Tuning an antibody against a DUF985 protein

The target was a protein from Alcaligenaceae carrying DUF985, a domain of unknown function, and the sequence used may be just one domain of it. The site combined strands near the N-terminus, a patch of aromatic side chains, neighbouring loops and the C-terminal tail. The binder was an antibody Fv.

Target: MAALDLQPHPEGGHYREVFRSDLRVPFQGAQRSAGTSIYYLLAQGAHSAWHRIDADEVWCFHAGGALDLHVVLPDGGLLTHRLGDPLRHPGAVYQAVAPAGCWFAAELSDPDAFVLAGCVVAPGFDFAGFRLAAEADLADAVSRHGGWIRRLLGPAG

Starting design: VH: EVQLVQSGAEVKKPGESLKISCKGSGYEFTDYWIGWVRQMPGKGLEWMGIINPEISKTRYSPSFQGQVTISADKSISTAYLQWSSLKASDTAMYYCARSRLEYSPFNFWGQGTLVTVSS VL: DIVMTQSPDSLAVSLGERATINCKSSQSVLSSYFQVYFLAWYQQKPGQPPKLLIYWGSIRFSGVPDRFSGSGSGTDFTLTISSLQAEDVAVYYCQQVFSYPFTFGQGTKVEIK

This is the structural model for those sequences.
Amino acid sequence: MAALDLQPHPEGGHYREVFRSDLRVPFQGAQRSAGTSIYYLLAQGAHSAWHRIDADEVWCFHAGGALDLHVVLPDGGLLTHRLGDPLRHPGAVYQAVAPAGCWFAAELSDPDAFVLAGCVVAPGFDFAGFRLAAEADLADAVSRHGGWIRRLLGPAG
Amino acid sequence: EVQLVQSGAEVKKPGESLKISCKGSGYEFTDYWIGWVRQMPGKGLEWMGIINPEISKTRYSPSFQGQVTISADKSISTAYLQWSSLKASDTAMYYCARSRLEYSPFNFWGQGTLVTVSS
Amino acid sequence: DIVMTQSPDSLAVSLGERATINCKSSQSVLSSYFQVYFLAWYQQKPGQPPKLLIYWGSIRFSGVPDRFSGSGSGTDFTLTISSLQAEDVAVYYCQQVFSYPFTFGQGTKVEIK
């Protein structure tokens, strides 16, 4: 972590911003960076807690084992992407998208492993569009998909 | 309901060993980090360290590194704090507590275990 | 180690009046990208274990009365009890969870005047 200059992520894991575009685009009545990118590390049994943002986030596998990216779709369905090296983990993909406005979370497929990923947000990340899920935000998902959904809540969980 | 139930009060002599326990129930034990906090009589809270029970990964405060052992047995949903040789200065209240994420606060606390070490 | 320093050490406040507790960190505990302080507040009533009040500097934990609020900027943080109740007699601790070891402040005792 010190060698990669990573710091704690509020949703879990560690991160470092590597890119924030100087280009600006109109977005929701304001100006927003055209895009941002971070390194994101999950290790030592960490998870990315249920959250949502107001822009699309692309997860790009870089190194390690595999993780499962869970997305609650607009119709209430659940979609899980396995992010990893498909040459080592059949069914894994190098890239997956958490769409704007959807609740999503991630967990390691093997809690003893790590995954380093890139997370690209377009238009660029702004904390004003970020929300960590409370238990009530996931009540329908828990009812439909089971109590394991609560397992990936953040500090309040 | 969530519970962290700690083992009972201990009265020990210097040089004795001790292992105190913290049993979690009402939630998925391995989803949470378990930490230990010392409170000496009339004093404040001191962070001792944490464990991820799923993978048995530990972190210690430098002040407690080598002085105690933090462990867990996930098959019985129990975390432990252990001394190989107690000192009179170990007299304190010891709390276990859980946090959901590695870098998050303790959102539930056990009732505490009073350890008294005197000759 | 990040040193957490609270002031005052003790505070006497009349029922229904405002109580203000300060905490200062020796280093930043801010995730600047997320604008989140890795800073928590706990209440410890006499003879009881601590209870979480506030996390991320300003977010009330579930079940905490809205008379409790947290704020801060830079390295200076404040817990405010807007209208002190009898049941609020306790010692209050701040804690950072940004960098190991996750240090507590020394505590602030709140009493009724």
């Amino acid at each position: 972590m010190a060698a990669l200059d990573l710091q704690p992520h509020p949703e879990g894991g560690h991160y470092r911003e590597v890119f924030r575009s100087d280009l600006r685009v109109p977005f929701q009545g304001a100006q927003r960076s055209a895009g941002t990118s971070i390194y994101y590390l999950l290790a030592q049994g960490a998870h990315s807690a249920w959250h949502r943002i107001d822009a699309d986030e692309v997860w790009c596998f870089h190194a390690g084992g595999a993780l499962d990216l869970h997305v609650v779709l607009p119709d209430g369905g659940l979609l899980t992407h396995r992010l990893g090296d498909p040459l080592r983990h059949p069914g894994a993909v190098y890239q997956a998208v958490a769409p704007a406005g959807c609740w999503f979370a991630a967990e390691l497929s093997d809690p003893d492993a790590f995954v380093l990923a890139g997370c690209v947000v377009a238009p660029g990340f702004d904390f004003a569009g970020f929300r960590l899920a409370a238990e009530a935000d996931l009540a329908d998902a828990v009812s439909r998909h089971g109590g394991w959904i609560r397992r990936l809540l953040g500090p309040a969980g | 309901e969530v519970q962290l139930v700690q083992s009972g009060a201990e009265v020990k002599k210097p040089g004795e060993s001790l292992k105190i326990s913290c049993k979690g129930s009402g939630y998925e034990f391995t989803d949470y980090w378990i930490g230990w906090v010392r409170q000496m009589p009339g004093k404040g809270l001191e962070w001792m360290g944490i464990i991820n029970p799923e993978i048995s990964k530990t972190r210690y405060s430098p002040s407690f590194q080598g002085q105690v052992t933090i462990s867990a047995d996930k098959s019985i949903s129990t975390a432990y704090l252990q001394w190989s040789s107690l000192k009179a200065s170990d007299t304190a209240m010891y709390y276990c507590a859980r946090s959901r994420l590695e870098y998050s606060p303790f959102n539930f606390w056990g009732q505490g275990t009073l350890v008294t070490v005197s000759s | 180690d990040i040193v957490m320093t609270q002031s005052p050490d003790s505070l006497a406040v009349s029922l229904g009046e405002r109580a203000t507790i300060n905490c200062k960190s020796s280093q930043s505990v801010l995730s600047s990208y997320f604008q989140v302080y890795f800073l928590a507040w706990y209440q410890q009533k006499p003879g009881q274990p601590p209870k979480l009040l506030i996390y991320w500097g300003s977010i009330r934990f579930s079940g905490v009365p809205d008379r409790f609020s947290g704020s801060g900027s830079g390295t200076d943080f404040t817990l405010t009890i807007s209208s002190l109740q009898a049941e609020d007699v306790a010692v209050y601790y701040c804690q950072q969870v940004f960098s190991y070891p996750f240090t507590f402040g020394q505590g602030t005792k709140v009493e009724i005047k």

Every structure and outcome here reflects a prediction model's view of the interface, and none was measured in a lab. Antibody residues carry H: for the heavy chain or L: for the light chain, numbered sequentially along each, and residues without a prefix belong to the target. A script chose the changes, and each variant was compared with the reference, the best design up to that point.

With H:R100V + L:Y33F, predicted binding was greatly reduced, and the model could not place the antibody with confidence. In the starting design, H:R100 in CDR-H3 lay against H47 and G154 and hydrogen-bonded to the R151 backbone, while L:Y33 in CDR-L1 rested on Y15, E17, I38 and F125. Valine has neither arginine's reach nor its donors, which made it a plausible cause, but the missing tyrosine hydroxyl was not tested separately.

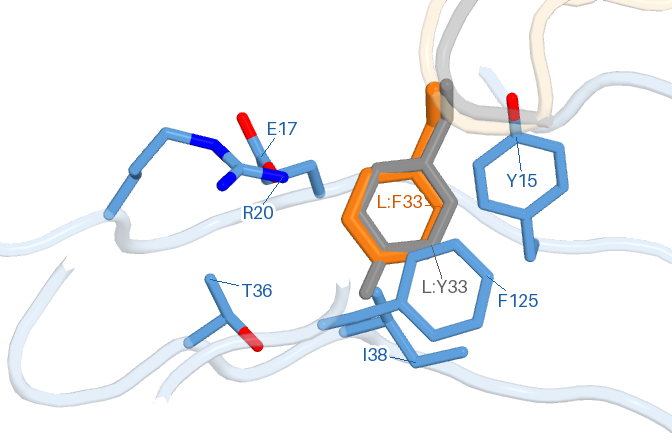
L:Y33F beside Y15, E17, I38 and F125, with the old side chain in gray, the new one in orange and target residues in blue. Throughout, dashed lines are the polar contacts of just the one model drawn; only those that persist from model to model count as bonds in the text.

L:Y55F left predicted binding essentially unchanged. This framework residue covered P155 and A156 as either tyrosine or phenylalanine, suggesting that the ring mattered more than its hydroxyl. L:Y33 gained a hydrogen bond to T36 and L:V36 reached F127, without evident benefit. The starting design remained the reference.

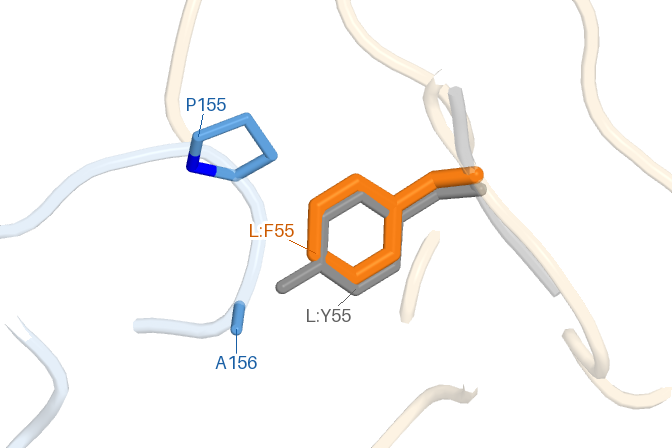
L:Y55F next to P155 and A156.

H:R59Y + H:S104D came out far behind in the prediction, which offered no reliable arrangement of the complex. H:R59 in CDR-H2 had hydrogen-bonded to Q44, and H:S104 in CDR-H3 had sat against P155. A carboxylate beside a proline ring could be costly to bury, and tyrosine might not reproduce arginine's bond. Either could have been responsible.

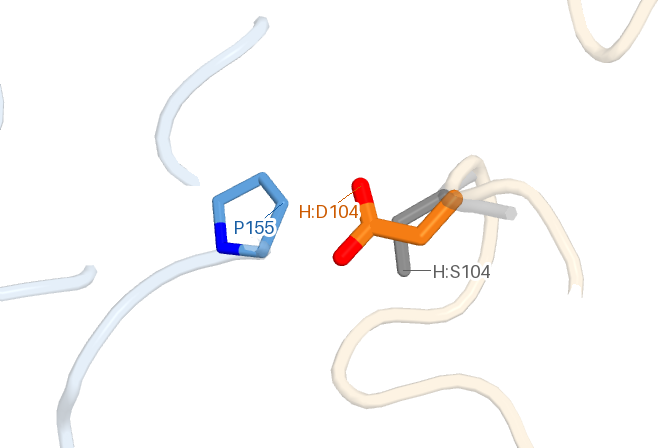
H:S104D next to P155.

H:R100K + L:S32E was predicted to strengthen binding and became the reference. Lysine gave up arginine's contact with H47, but bonded to the backbones of both R150 and R151 and lay along L153, G154 and P155. An amino group on a flexible chain plausibly suited the carbonyls exposed at this helix end. In CDR-L1, L:S32 had only grazed Y15, and glutamate grazed Q7 as well. The contacts pointed toward lysine, though the pair shared the credit.

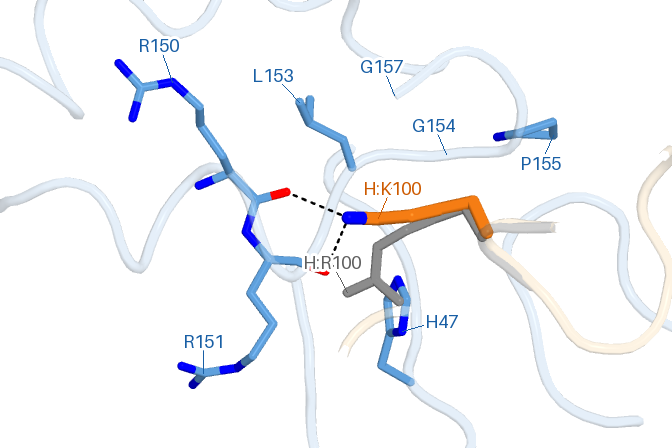
H:R100K among H47, R150, R151, L153, G154 and P155.

H:L101M + L:S31A was expected to enhance affinity further, and both changes were kept. In CDR-H3, methionine retained leucine's contacts with H47, G154 and P155 and extended to E11. In CDR-L1, alanine stayed against P10 and traded serine's hydrogen bond to Y15 for nonpolar contact, while L:Y33 settled against T36. Closer packing on this ring-rich surface may have outweighed the lost bond.

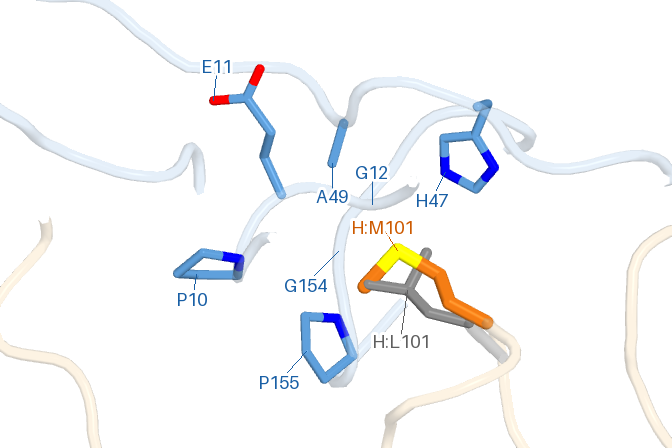
H:L101M near E11, H47, G154 and P155.

For H:R98N + H:K100H, both in CDR-H3, predicted binding fell sharply. H:R98 had only brushed G157, and asparagine made no consistent contact. Histidine bonded to the backbones of R151, L153 and G154 and touched G157, but lost R150 and P155. H:Y32 also lost its packing on G157, H:N107 its bond there, and L:Y33 its packing on T36. The new bonds apparently could not offset a disturbed hold on the tail, whichever change caused it.

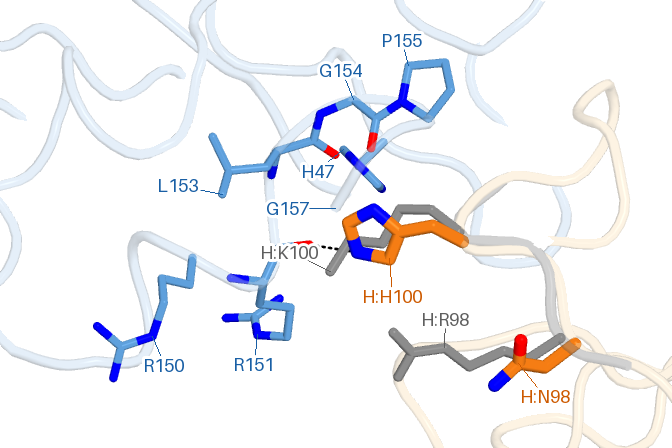
H:K100H and H:R98N with R150, R151, L153, G154, P155 and G157.

H:P105A was predicted to weaken binding. The proline had made only glancing contact with P155, alanine made none that lasted, and L:Y33 again left T36. Such small losses explained little, so proline's real contribution may have been to restrain the shape of CDR-H3.

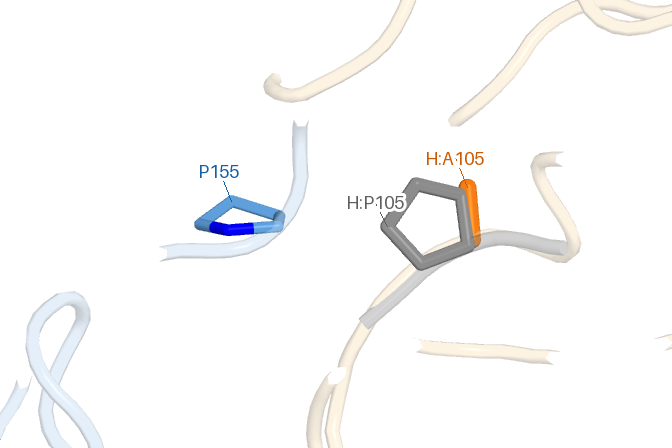
H:P105A near P155.

H:K57R was also expected to reduce affinity. In CDR-H2, lysine had both leaned on Q44 and hydrogen-bonded to it. Arginine kept only the packing, and the L:Y33 contact with T36 disappeared. The charge was the same, so the broader guanidinium group may simply have fitted less well.

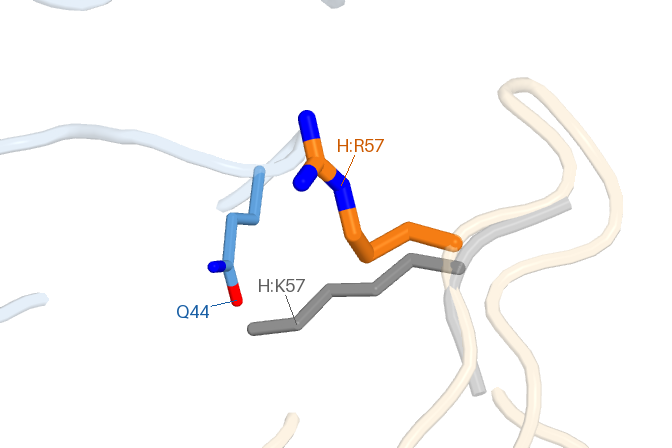
H:K57R beside Q44.

H:P105A + L:F98Y came out behind in the prediction. Alanine again lost the light touch on P155. In CDR-L3, phenylalanine had rested on Q7 and P8, whereas tyrosine kept P8 and hydrogen-bonded to Q7. That bond did not rescue the proline substitution, and tyrosine's own worth remained unclear.

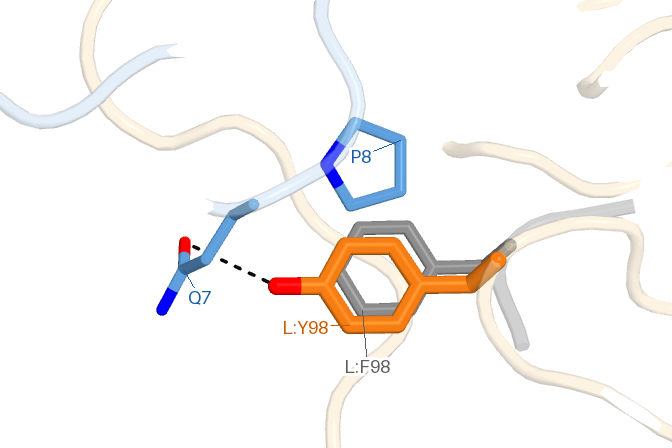
L:F98Y beside Q7 and P8.

Predicted binding held about level with H:I55Y + H:Y103T, and neither change was kept. In CDR-H2, tyrosine preserved isoleucine's contacts with Q44 and P111 but exchanged D112 for G45, while H:K57 stopped packing on Q44 and bonded to its backbone. In CDR-H3, threonine kept P8 but lost tyrosine's packing and hydrogen bond with H14. Both positions may have been tolerant, or a gain may have cancelled a loss.

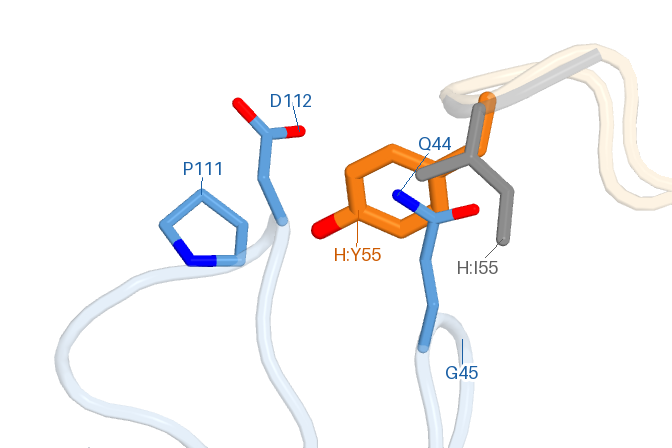
H:I55Y among Q44, G45, P111 and D112.

H:K57R + H:E102D + L:F34M + L:I59K improved predicted binding and became the reference. At position 34 in CDR-L1, methionine kept phenylalanine's contacts with H9, P10 and F125, left Y15, and reached F127 and F130. A flexible, sulfur-containing chain can fit well among aromatic rings, making this the likeliest contributor, though it was never isolated. H:R57 again lacked the bond to Q44, H:D102 in CDR-H3 skimmed Q44 where glutamate had skimmed H14, and position 59 in CDR-L2 had no stable contact before or after. H:M101 lost E11, and L:Y33 lost T36.

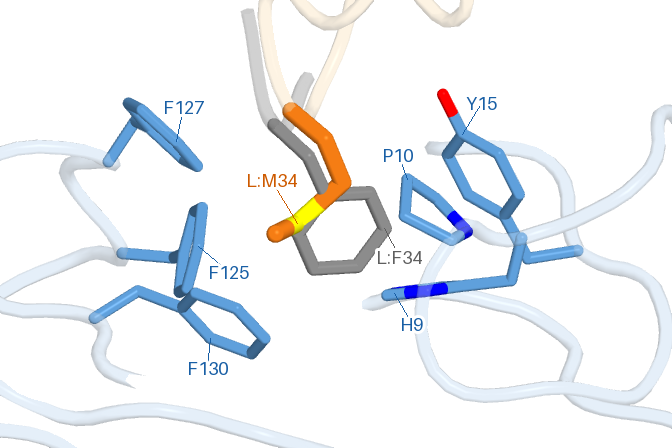
L:F34M among H9, P10, Y15, F125, F127 and F130.

The reversal H:R57K came out ahead in the prediction and was carried forward. Arginine had lain against Q44, yet the restored lysine had no steady contact at all, so the contacts did not explain the gain. Lysine had nevertheless been preferred in two different backgrounds.

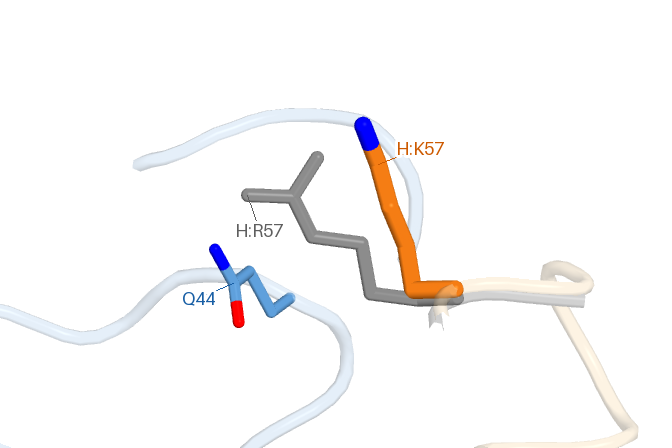
H:R57K near Q44.

H:D31V + L:Y33E + L:V36T + L:W56I made little difference to predicted binding, and the reference stood. In CDR-H1, valine stayed against R151 as aspartate had, and H:E28 gained a salt bridge to that arginine. L:Y33 had by then been resting on E17 and R20, whereas glutamate bonded to Y15 but put a negative charge close to E17. L:T36 in CDR-L1 kept P10 and lost F127, and L:I56 in CDR-L2 gave up tryptophan's contacts with P10, L132 and P155. H:K100 shifted from packing on L153 and G154 to bonding with the L153 backbone and touching G157, and H:N107 lost its bond to G157. The new polar contacts may have balanced these losses.

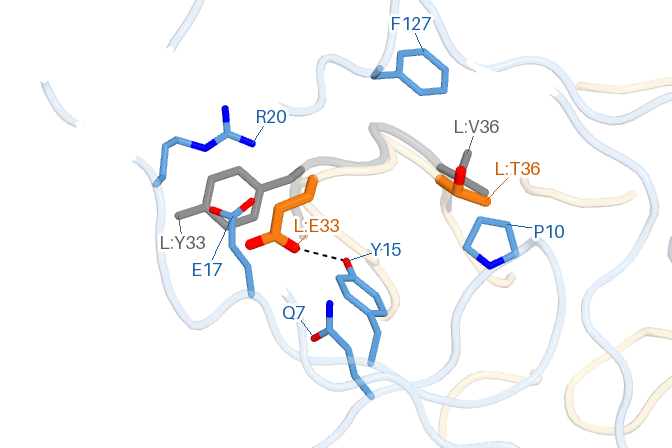
L:Y33E and L:V36T with P10, Y15, E17, R20 and F127.

H:D31P + L:Y33R reduced predicted binding. Proline scarcely reached R151, which aspartate had lain against. Arginine formed a salt bridge with E17, made a backbone hydrogen bond with Y15 and packed on Y15 and F125, but brought its charge near R20. H:R59 regained its bond to Q44, while H:K100 slid from L153 and G154 toward G157 and H:N107 lost G157. The tail had shifted similarly in the previous variant without penalty, so repulsion from R20 or proline's constraint on CDR-H1 seemed likelier causes.

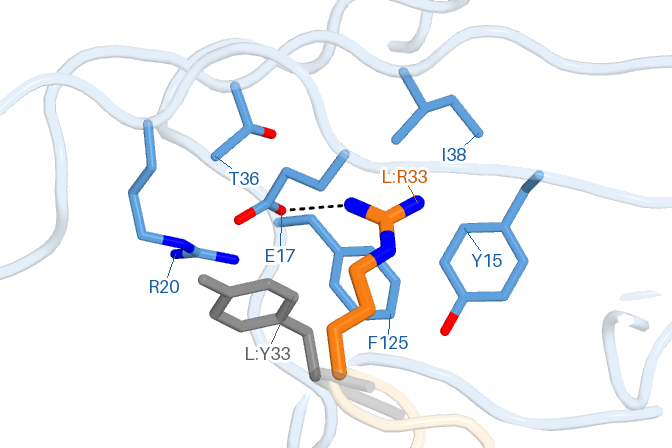
L:Y33R among Y15, E17, R20 and F125.

The best design overall was the reference established by H:R57K. It differed from the start by H:R100K + H:L101M + H:E102D + L:S31A + L:S32E + L:F34M + L:I59K, came out far ahead of it in predicted binding, and had a confidently modelled interface.

Final design: VH: EVQLVQSGAEVKKPGESLKISCKGSGYEFTDYWIGWVRQMPGKGLEWMGIINPEISKTRYSPSFQGQVTISADKSISTAYLQWSSLKASDTAMYYCARSKMDYSPFNFWGQGTLVTVSS VL: DIVMTQSPDSLAVSLGERATINCKSSQSVLAEYMQVYFLAWYQQKPGQPPKLLIYWGSKRFSGVPDRFSGSGSGTDFTLTISSLQAEDVAVYYCQQVFSYPFTFGQGTKVEIK

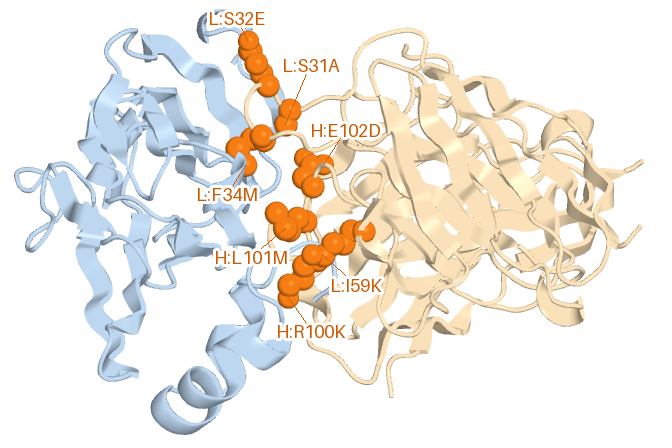
The whole final complex, with the target in pale blue, the binder in pale orange and side chains that differ from the start as orange spheres.

Taken together, the predictions favored a binder that held the target's tail through its backbone, with a long donor such as H:K100 reaching R150 and R151, and H:Y32 and H:N107 securing G157. Around P155 they favored flexible, nonpolar H:M101, small H:S104 and an aromatic ring at light position 55. On the other side, they favored nonpolar packing, with L:A31 on P10, L:M34 among F125, F127 and F130, and L:F38 and L:F98 on P8. Several of these preferences rested on combined changes.

The clearest things to avoid, according to the predictions, were alanine in place of H:P105 and arginine in place of H:K57. Less certainly, they disfavored valine or histidine at heavy position 100, an acid at heavy position 104, and the loss of H:R59 or H:R98. Neither charge at light position 33 came with a predicted gain, perhaps because E17 and R20 offered each one a like-charged neighbour.